Client: The surface my nanobody covers is a patch of helices and loops on a bacterial DUF5615 domain-containing protein. Residues are numbered sequentially along each chain, without an antibody numbering scheme.

Target: MKLLLDTCVWGGTRTPLVAAGYDVVWAGDWEADPGDEQILAMAYSESRILVTLDKDFGELAIVRGFPHCGIVRLVNLSSRQQASICLAVLKRYGEELQAGAIVTTELNRVRIRPAEEEPFN

Starting binder: QVQLVESGGGLVQAGGSLRLSCAASGSISSSYNMGWYRQAPGKQRDFLAVIATSGSALYADSVKGRFTISRDNAKNTAYLQMNSLKVEDTAVYYCAAIRVRYGRPSYWGQGTQVTVSS

This is the structural model for those sequences.
């Protein structure tokens, strides 16, 4: 499973994710922040689940309908909580995420928007 | 159902320009974002650009600055203007209709060949 961690995700989150066998790219390693639209495009182009703190990816994916390969949004979590909660979400919802689901998680709450398909006739 | 037909492909010299068109048979103006993709032989299909119903556009890094996506909702048509073409842009180019709120292509065109010669 391939991941892209947004610039604002704590860089230490990468270590336990790599140890769990994920292919991880962190946008914080880049010379400049290319902005949310470019990050979403890069994640989609490389078939990466996007991990972010930022609600603006929800706007891009849900309201504007831009393509993606799954999004995990971490809400109101400390740096160390980002790592542990992200691991738990990927372990439990990895298949849904790879199908294009959006998972928003707080310390005590998980919300899932499943991937949608064309309605039946 | 939506049927998509690409046109405007062909042979062009490196450094040249080409404009692709994607005509839709169904109503797409408020229901679908329109995307362009390409696939070179032996490679995976690559995302290039998508344009929202509002006119807002998003580009893959490999083509940003050289390619411009646009749409004409009155004509049910999307366009890809390709400038500064390179040999590595040689591929079959596909139009896609991406249902708003789904974020995944729902319909694909048959593709149009673009060949860039040196």
């Amino acid at each position: 499973m391939k991941l892209l961690l947004d610039t604002c995700v704590w860089g230490g989150t990468r270590t336990p994710l790599v140890a769990a066998g994920y292919d991880v790219v962190w946008a914080g390693d880049w010379e400049a922040d290319p902005g949310d639209e470019q990050i979403l495009a890069m994640a989609y182009s490389e078939s990466r689940i996007l991990v972010t703190l930022d609600k603006d990816f929800g706007e891009l994916a849900i309201v504007r309908g831009f393509p993606h390969c799954g999004i995990v949004r971490l809400v109101n979590l400390s740096s160390r909580q980002q790592a542990s909660i992200c691991l738990a979400v990927l372990k439990r919802y990895g298949e849904e995420l790879q199908a294009g689901a959006i998972v928003t998680t707080e310390l005590n709450r998980v919300r899932i928007r499943p991937a949608e398909e064309e309605p039946f006739n | 159902q939506v049927q998509l037909v690409e046109s405007g492909g062909g042979l062009v010299q490196a450094g040249g320009s080409l404009r692709l068109s994607c005509a839709a048979s169904g109503s797409i103006s408020s229901s679908y974002n329109m995307g362009w993709y390409r696939q070179a032989p032996g490679k995976q299909r690559d995302f290039l650009a998508v344009i929202a119903t509002s006119g807002s556009a998003l580009y893959a890094d490999s083509v940003k600055g050289r390619f411009t996506i646009s749409r004409d909702n009155a004509k049910n048509t999307a366009y890809l203007q390709m400038n500064s073409l390179k040999v590595e842009d040689t591929a079959v180019y596909y139009c896609a209709a991406i249902r708003v709120r789904y974020g995944r292509p729902s319909y694909w065109g048959q593709g149009t060949q673009v060949t860039v010669s040196s």

What holds them together?

Consultant: The structures and outcomes here are likely but unverified predictions, computed rather than measured. The binder's framework Y37 and F47 rest on target Y44, CDR2 covers target F66 and P67, and CDR3 reaches target Q98, A99 and the acidic tail, E116 to E118. Binder N33, in CDR1, hydrogen-bonds to the target backbone at R64 and G65. The starting binder is our initial running best.

Client: Substitutions are always in the binder. In CDR3, P105 grazes target Y44. Tell me whether P105->A leaves binding better or worse.

Consultant: Worse, by prediction, so we keep proline. The variant has no reliable placement on the target. With so little direct contact, proline may matter by restraining the loop.

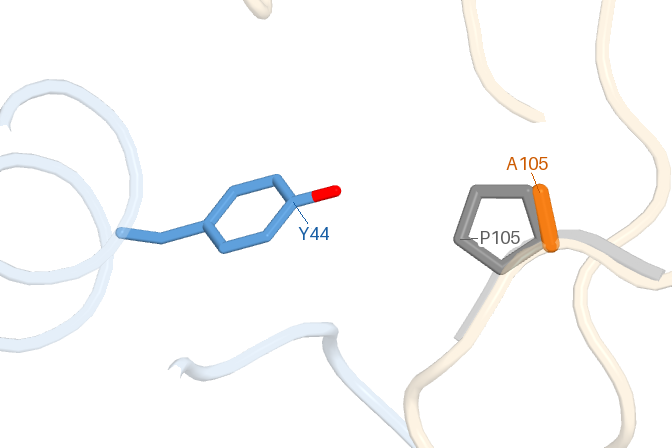
P105->A on the earlier pose near target Y44, with the old side chain gray, the new one orange and target residues blue. Each close-up shows one of several predicted models, with close polar atoms joined by dashes; a bond that most other predictions lack is treated as absent in the text.

Client: V100, also in CDR3, just brushes target V63. Is binding lost with V100->P?

Consultant: No, a gain is predicted, and this becomes the running best. P100 makes no lasting contact, and several others disappear, including binder S56's hydrogen bond to target R64. The contacts don't explain the gain; a stiffer loop might.

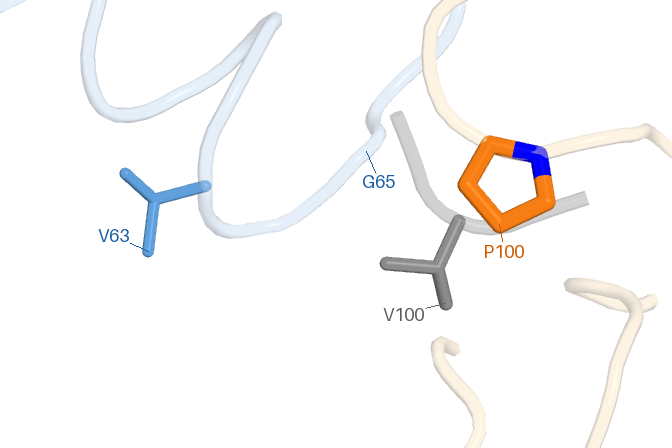
V100->P with target V63 and G65.

Client: N33 now has no stable contact. Will N33->A let the binder engage more strongly?

Consultant: No, far less strongly in the model, which finds no dependable pose. N33 stays. Its earlier backbone hydrogen bonds hint at a role in this setting, but the present contacts offer no explanation.

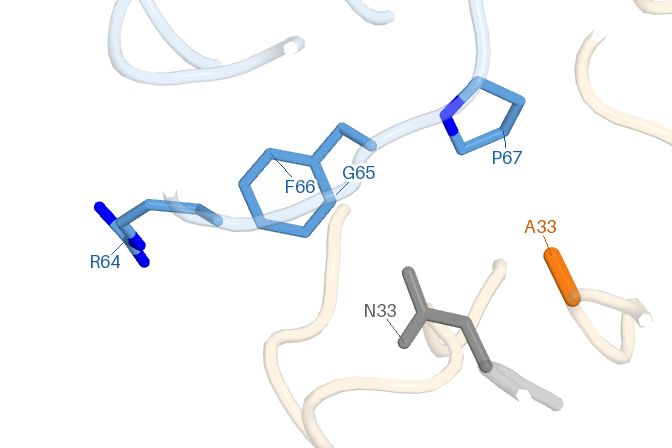
N33->A with target R64, G65, F66 and P67.

Client: Take N33->A with A52->L in CDR2 and G103->P in CDR3. Neither N33 nor A52 has a steady contact, while G103 grazes target Y44 and H68. Is this design a downgrade?

Consultant: No, a predicted upgrade, and all three carry forward. L52 lies against target R64, G65 and F66. P103 nestles against target C69, A99 and G100, and its backbone hydrogen-bonds to Y44. Binder S56 regains its bond to R64. A33 still holds nothing, so the added nonpolar packing plausibly helps, though no substitution can be credited alone.

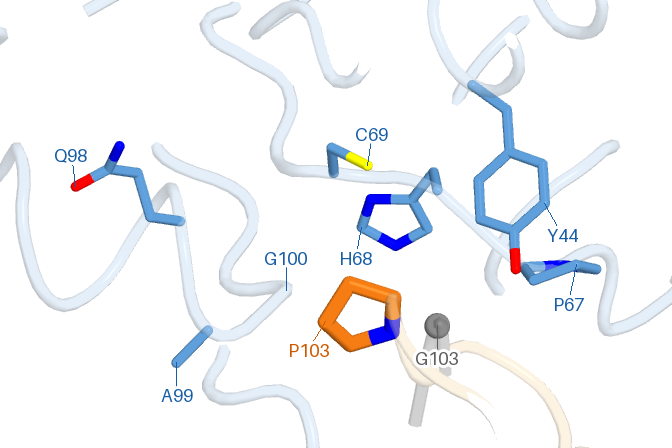
G103->P with target Y44, H68, C69, A99 and G100.

Client: Next are L52->A, L58->G and Y107->K. L52 covers target R64 to F66; L58, in CDR2, contacts target E37, L40, A41 and F66; Y107, in CDR3, has no steady partner. Does this design bind more tightly or more loosely?

Consultant: Much more loosely, by prediction, so none is kept. A52 retains only F66, G58 scarcely reaches the target, and K107 finds no partner. Hydrogen bonds to target Y44, R64 and Q38 vanish. Those losses may contribute, but the substitutions can't be separated here.

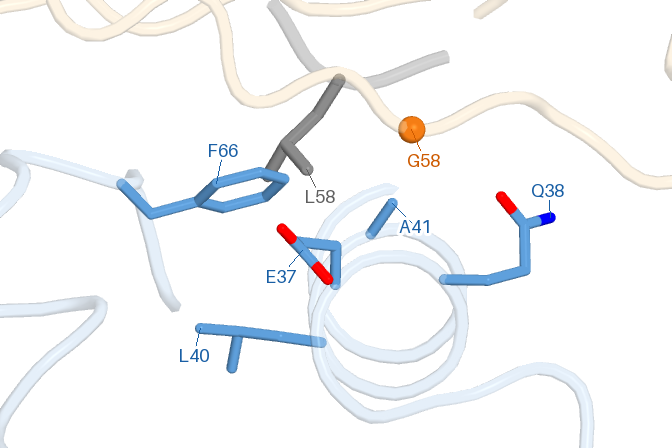
L58->G with target E37, Q38, L40, A41 and F66.

Client: R101, in CDR3, lies against target A61, I62 and G65, with a backbone-to-backbone hydrogen bond to G65. What's the likely effect of R101->P?

Consultant: Likely a large loss in binding, with no convincing pose, so R101 stays. Proline lacks a backbone NH and restricts the chain, which may not suit the loop as it sits in this design.

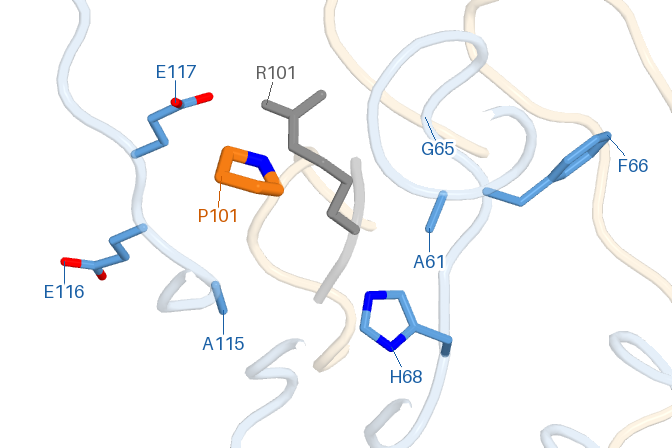
R101->P on the earlier pose, with target A61, G65, F66 and E116.

Client: Consider L52->W, Y102->S and R104->A. Besides L52's patch around target F66, CDR3's Y102 rests on target A115 and E116, and R104 skims target Y44, Q98 and A99. Better or worse?

Consultant: Far worse, as modelled, and the running best stands. No settled complex emerges. Tryptophan could crowd the CDR2 site while the smaller residues give up CDR3 contacts, but the blame can't be assigned.

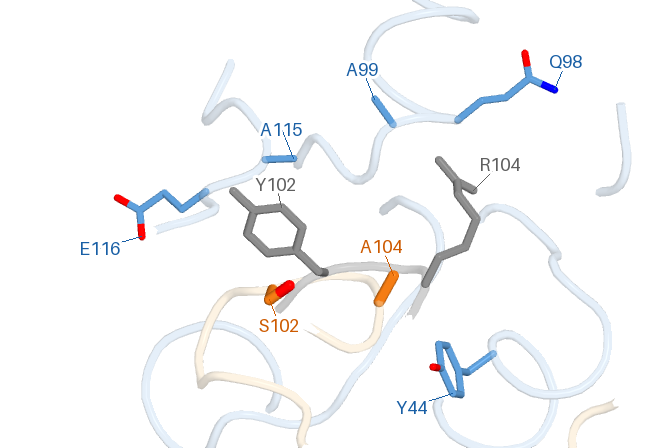
Y102->S and R104->A with target Q98, A99, A115 and E116.

Client: In CDR2, Y59's backbone hydrogen-bonds to target Q38. R101 sits by target G65, and P103 against target C69, A99 and G100. Is binding lost with Y59->D, R101->I and P103->L?

Consultant: Yes, predicted binding declines steeply, with no trustworthy pose, and we keep none. Leucine may fit poorly where the compact proline sat, though either other substitution could be responsible.

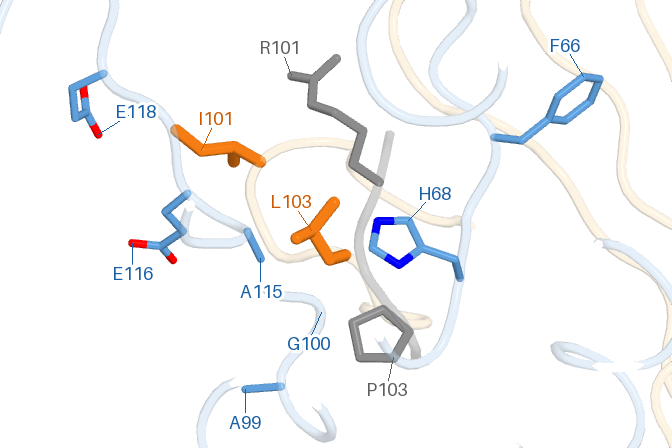
R101->I and P103->L on the earlier pose, with target F66, H68, A99 and G100.

Client: S31, in CDR1, has no lasting contact, while L52 and R101 share the target stretch from A61 to F66. Will S31->I, L52->A and R101->G strengthen engagement?

Consultant: No, it is expected to be about as strong, so the running best stays. The binder shifts: G101 makes a backbone hydrogen bond with target E116, A52 touches R64 and F66, and I31 remains free. Contacts gained elsewhere seem to offset those lost. Neither L52 nor R101 appears indispensable if the binder can resettle.

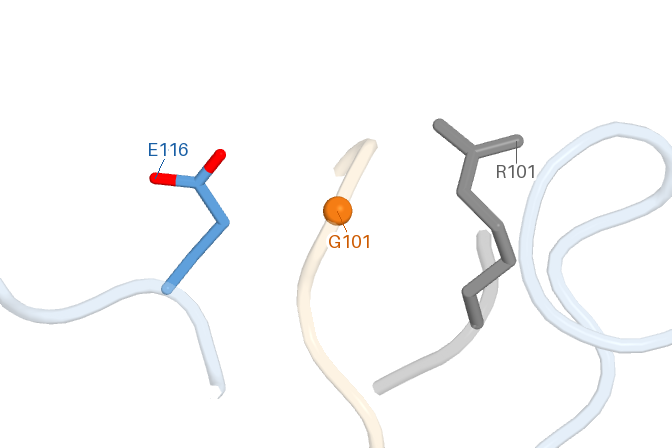
R101->G with target E116, the old binder laid onto the new pose.

Client: R104 only skims target Y44, Q98 and A99. Should R104->L be considered a downgrade?

Consultant: Yes, a large predicted downgrade, with no reliable docking, so arginine stays. Such light contact doesn't explain it. In the starting binder, however, R104 hydrogen-bonds to the backbone of target Q98 and A99, which a leucine side chain cannot do.

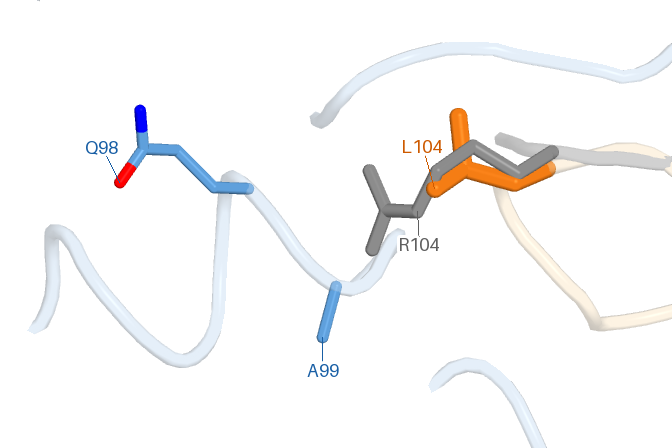
R104->L on the earlier pose, with target Q98 and A99.

Client: Now L52->I, A57->P and P103->L. L52 covers target R64 to F66, A57 in CDR2 brushes target E37 and F66, and P103 sits against target C69, A99 and G100. Tighter or looser?

Consultant: Far looser in the prediction, with no credible pose, and all are dropped. Both designs containing P103->L fare badly, suggesting that proline suits this spot, although neither tests it alone.

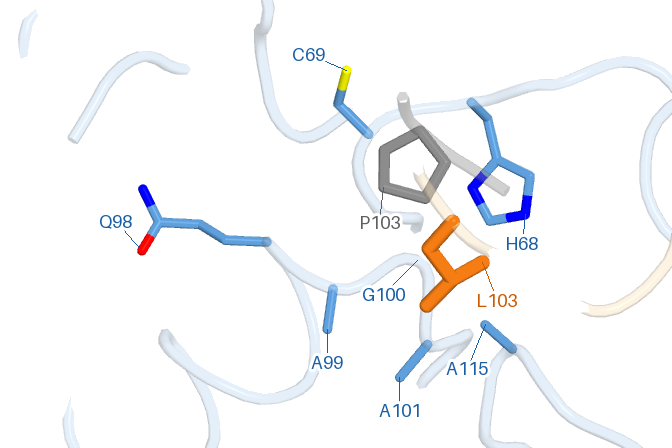
P103->L on the earlier pose, with target H68, C69, A99 and G100.

Client: L58 spans target E37, L40, A41 and F66. In CDR3, R99 grazes target E116, and Y102 lies on A115 and E116. What's the likely effect of L58->P, R99->W and Y102->R?

Consultant: Likely a loss in binding, so the running best holds. W99 reaches target E118 and P119, and R102 hydrogen-bonds to the E116 backbone, but P58 keeps only F66. Binder R101 also comes near target R113, and repulsion between them may offset the new tail contacts.

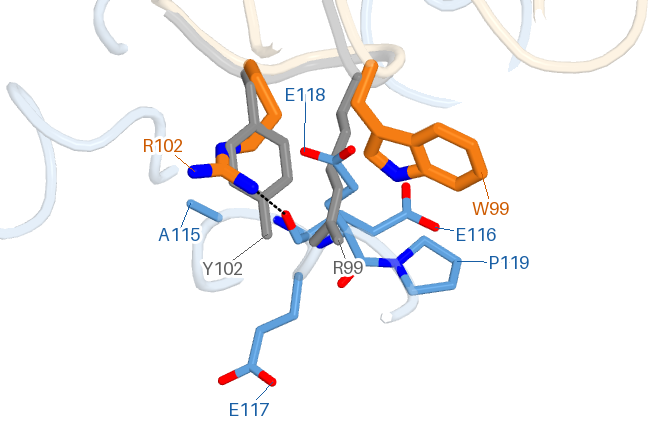
Y102->R and R99->W with target A115, E116, E118 and P119.

Client: S56, in CDR2, hydrogen-bonds to target R64 and touches F66. Tell me whether S56->Q makes binding better or worse.

Consultant: Much worse, by prediction, and no clear pose survives, so we keep serine. Glutamine can also hydrogen-bond, but is probably too long for a site that a short hydroxyl already reaches.

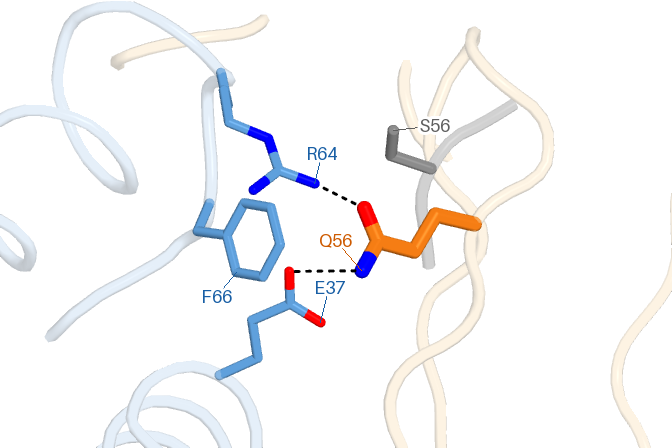
S56->Q with target E37, R64 and F66.

Client: R99 makes only glancing contact with target E116. Is binding lost with R99->H?

Consultant: Yes, computed binding falls sharply, without a dependable pose, and R99 remains. Histidine is shorter and mostly neutral, so it may forfeit attraction to the acidic tail, where R99 forms a salt bridge with E118 in the starting binder.

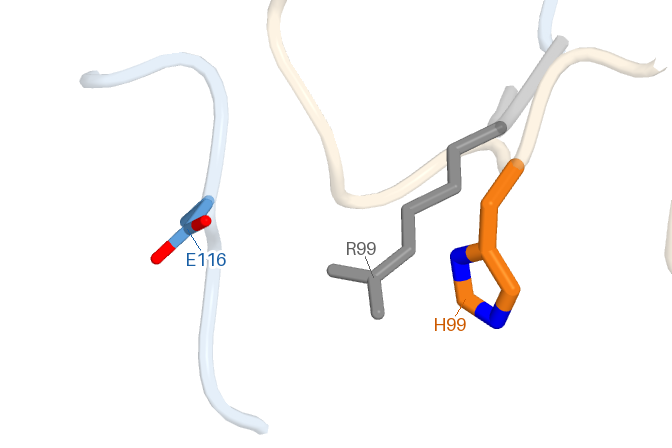
R99->H on the earlier pose, with target E116.

Client: L52 lies on target R64 to F66. In CDR3, I98 brushes target Y44 and P67, and P100 now touches target G65. Will L52->I, I98->L and P100->E make engagement stronger?

Consultant: No, weaker in the model, so none carries forward. I52 keeps R64 and F66 but loses G65, L98 rests on P67, and E100 still touches G65. Binder R101 again approaches target R113. That repulsion, or a looser loop without proline, could account for it.

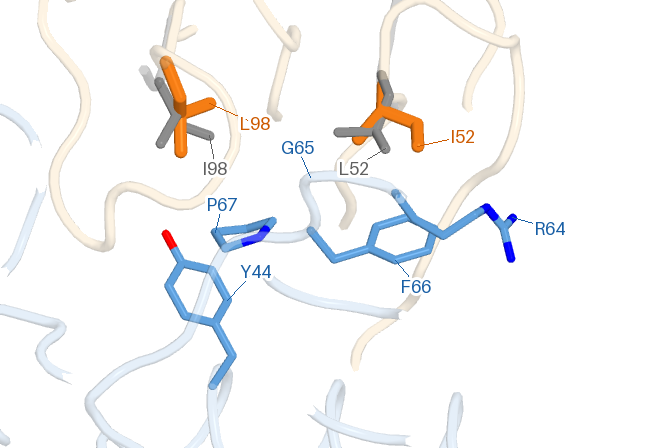
L52->I and I98->L with target Y44, R64, G65, F66 and P67.

Client: L52 and L58 both contact target F66, and P100 touches G65. Is the design with L52->M, L58->K and P100->D a downgrade?

Consultant: Yes, a severe one by prediction, with no secure placement, and the running best is unchanged. Lysine brings charge to a largely nonpolar patch and aspartate removes proline's restraint; either might hurt.

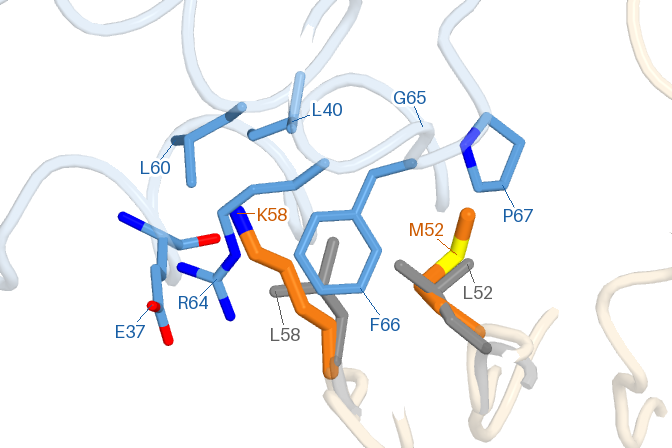
L58->K and L52->M on the earlier pose, with target E37, L40, R64 and F66.

Client: Take L58->R alone, replacing the leucine against target E37, L40, A41 and F66. Does it bind more tightly or more loosely?

Consultant: Much more loosely, as computed, with no convincing pose, so we keep L58. Pairing with E37 might look attractive, but a long, charged side chain probably fits badly among the other three.

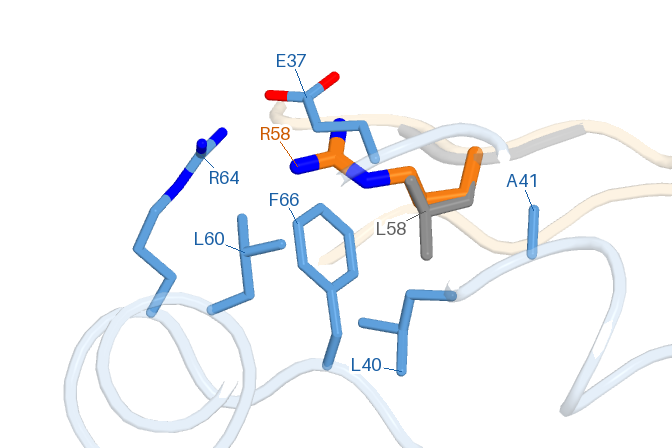
L58->R on the earlier pose, with target E37, L40, A41 and F66.

Client: L52 covers target R64 to F66, L58 the patch around target A41, and R101 target A61, I62 and G65. What's the likely effect of L52->A, L58->G and R101->P together?

Consultant: Likely a large gain in binding, making this the running best. The binder shifts. A52 and G58 make only light contact, P101 rests on target I62, and binder A33, Y37 and F47 gain packing on target G65, Y44 and A41 respectively. R101->P alone is predicted to be very harmful, as is the same CDR2 pair with Y107->K. Perhaps the smaller CDR2 residues permit a pose that suits the stiffer CDR3.

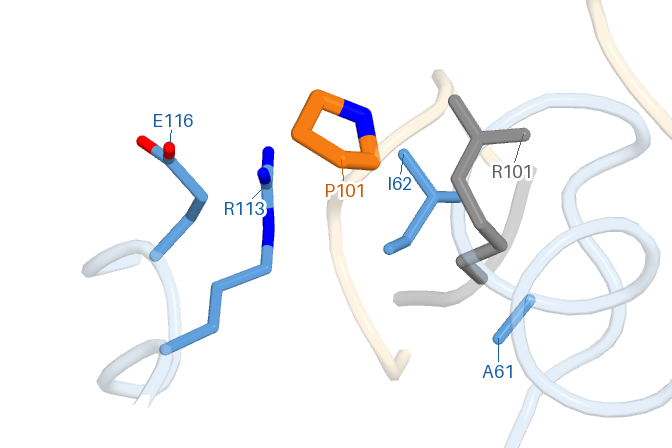
R101->P with target A61, I62, R113 and E116, the old binder laid onto the new pose.

Client: G58 lightly touches target E37, Q38, A41 and F66. Tell me whether G58->R leaves binding better or worse.

Consultant: Far worse, by prediction, with no reliable pose, so glycine stays. Arginine fares badly here in both settings, probably because there is too little room for it.

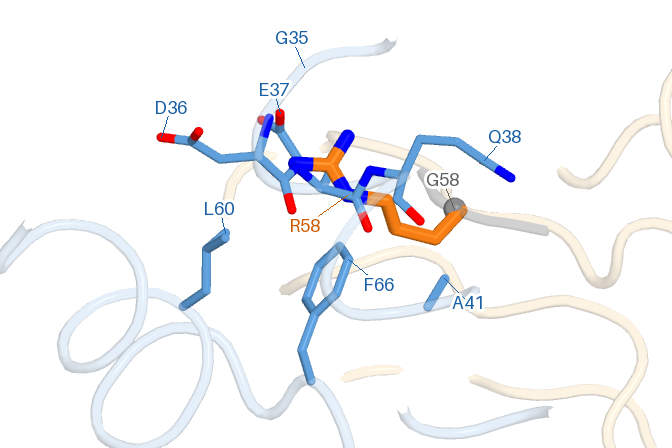
G58->R on the earlier pose, with target E37, Q38, A41 and F66.

Client: Which design is best overall?

Consultant: The one carrying N33->A, L58->G, V100->P, R101->P and G103->P, with position 52 back at alanine. It is predicted to bind far better than the starting binder, with a confidently modelled interface.

Final binder: QVQLVESGGGLVQAGGSLRLSCAASGSISSSYAMGWYRQAPGKQRDFLAVIATSGSAGYADSVKGRFTISRDNAKNTAYLQMNSLKVEDTAVYYCAAIRPPYPRPSYWGQGTQVTVSS

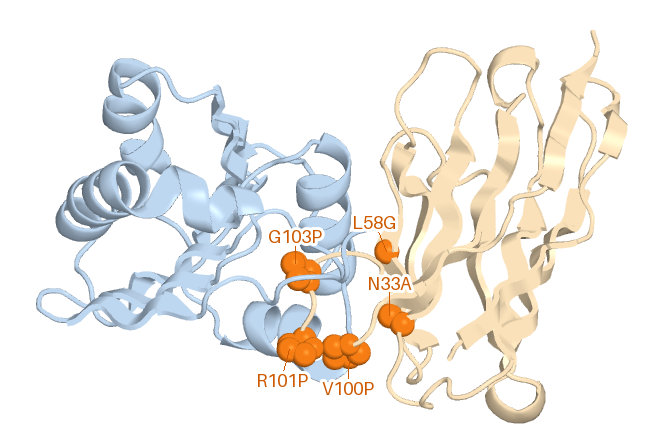
The whole final complex, with the target pale blue, the binder pale orange and side chains differing from the start as orange spheres.

Client: What does this target want from a binder?

Consultant: The predictions favor aromatic and compact nonpolar side chains at the center, with hydrogen bonds around them. Binder Y37 and F47 cover target Y44, and V50 covers F66 and P67. A33, I98, P100 and P101 fit against target I62, V63 and G65, while P103 packs on H68 and G100 and bonds to H68 through its backbone.

Around that center, they favor a short hydroxyl at binder 56 for target E37 and R64, Y102 along the acidic tail, and R104 to bond with the backbone of target Q98 and A99. R99 and P105 also seem worth keeping despite little direct contact.

They disfavor long, positive side chains at binder 58, glutamine at 56, histidine at 99 and leucine at 104, and possibly a positive charge near target R113. Small residues at 52 and 58 and proline at 101 are favored as a set, so a substitution that fares badly alone can still belong in the best combination.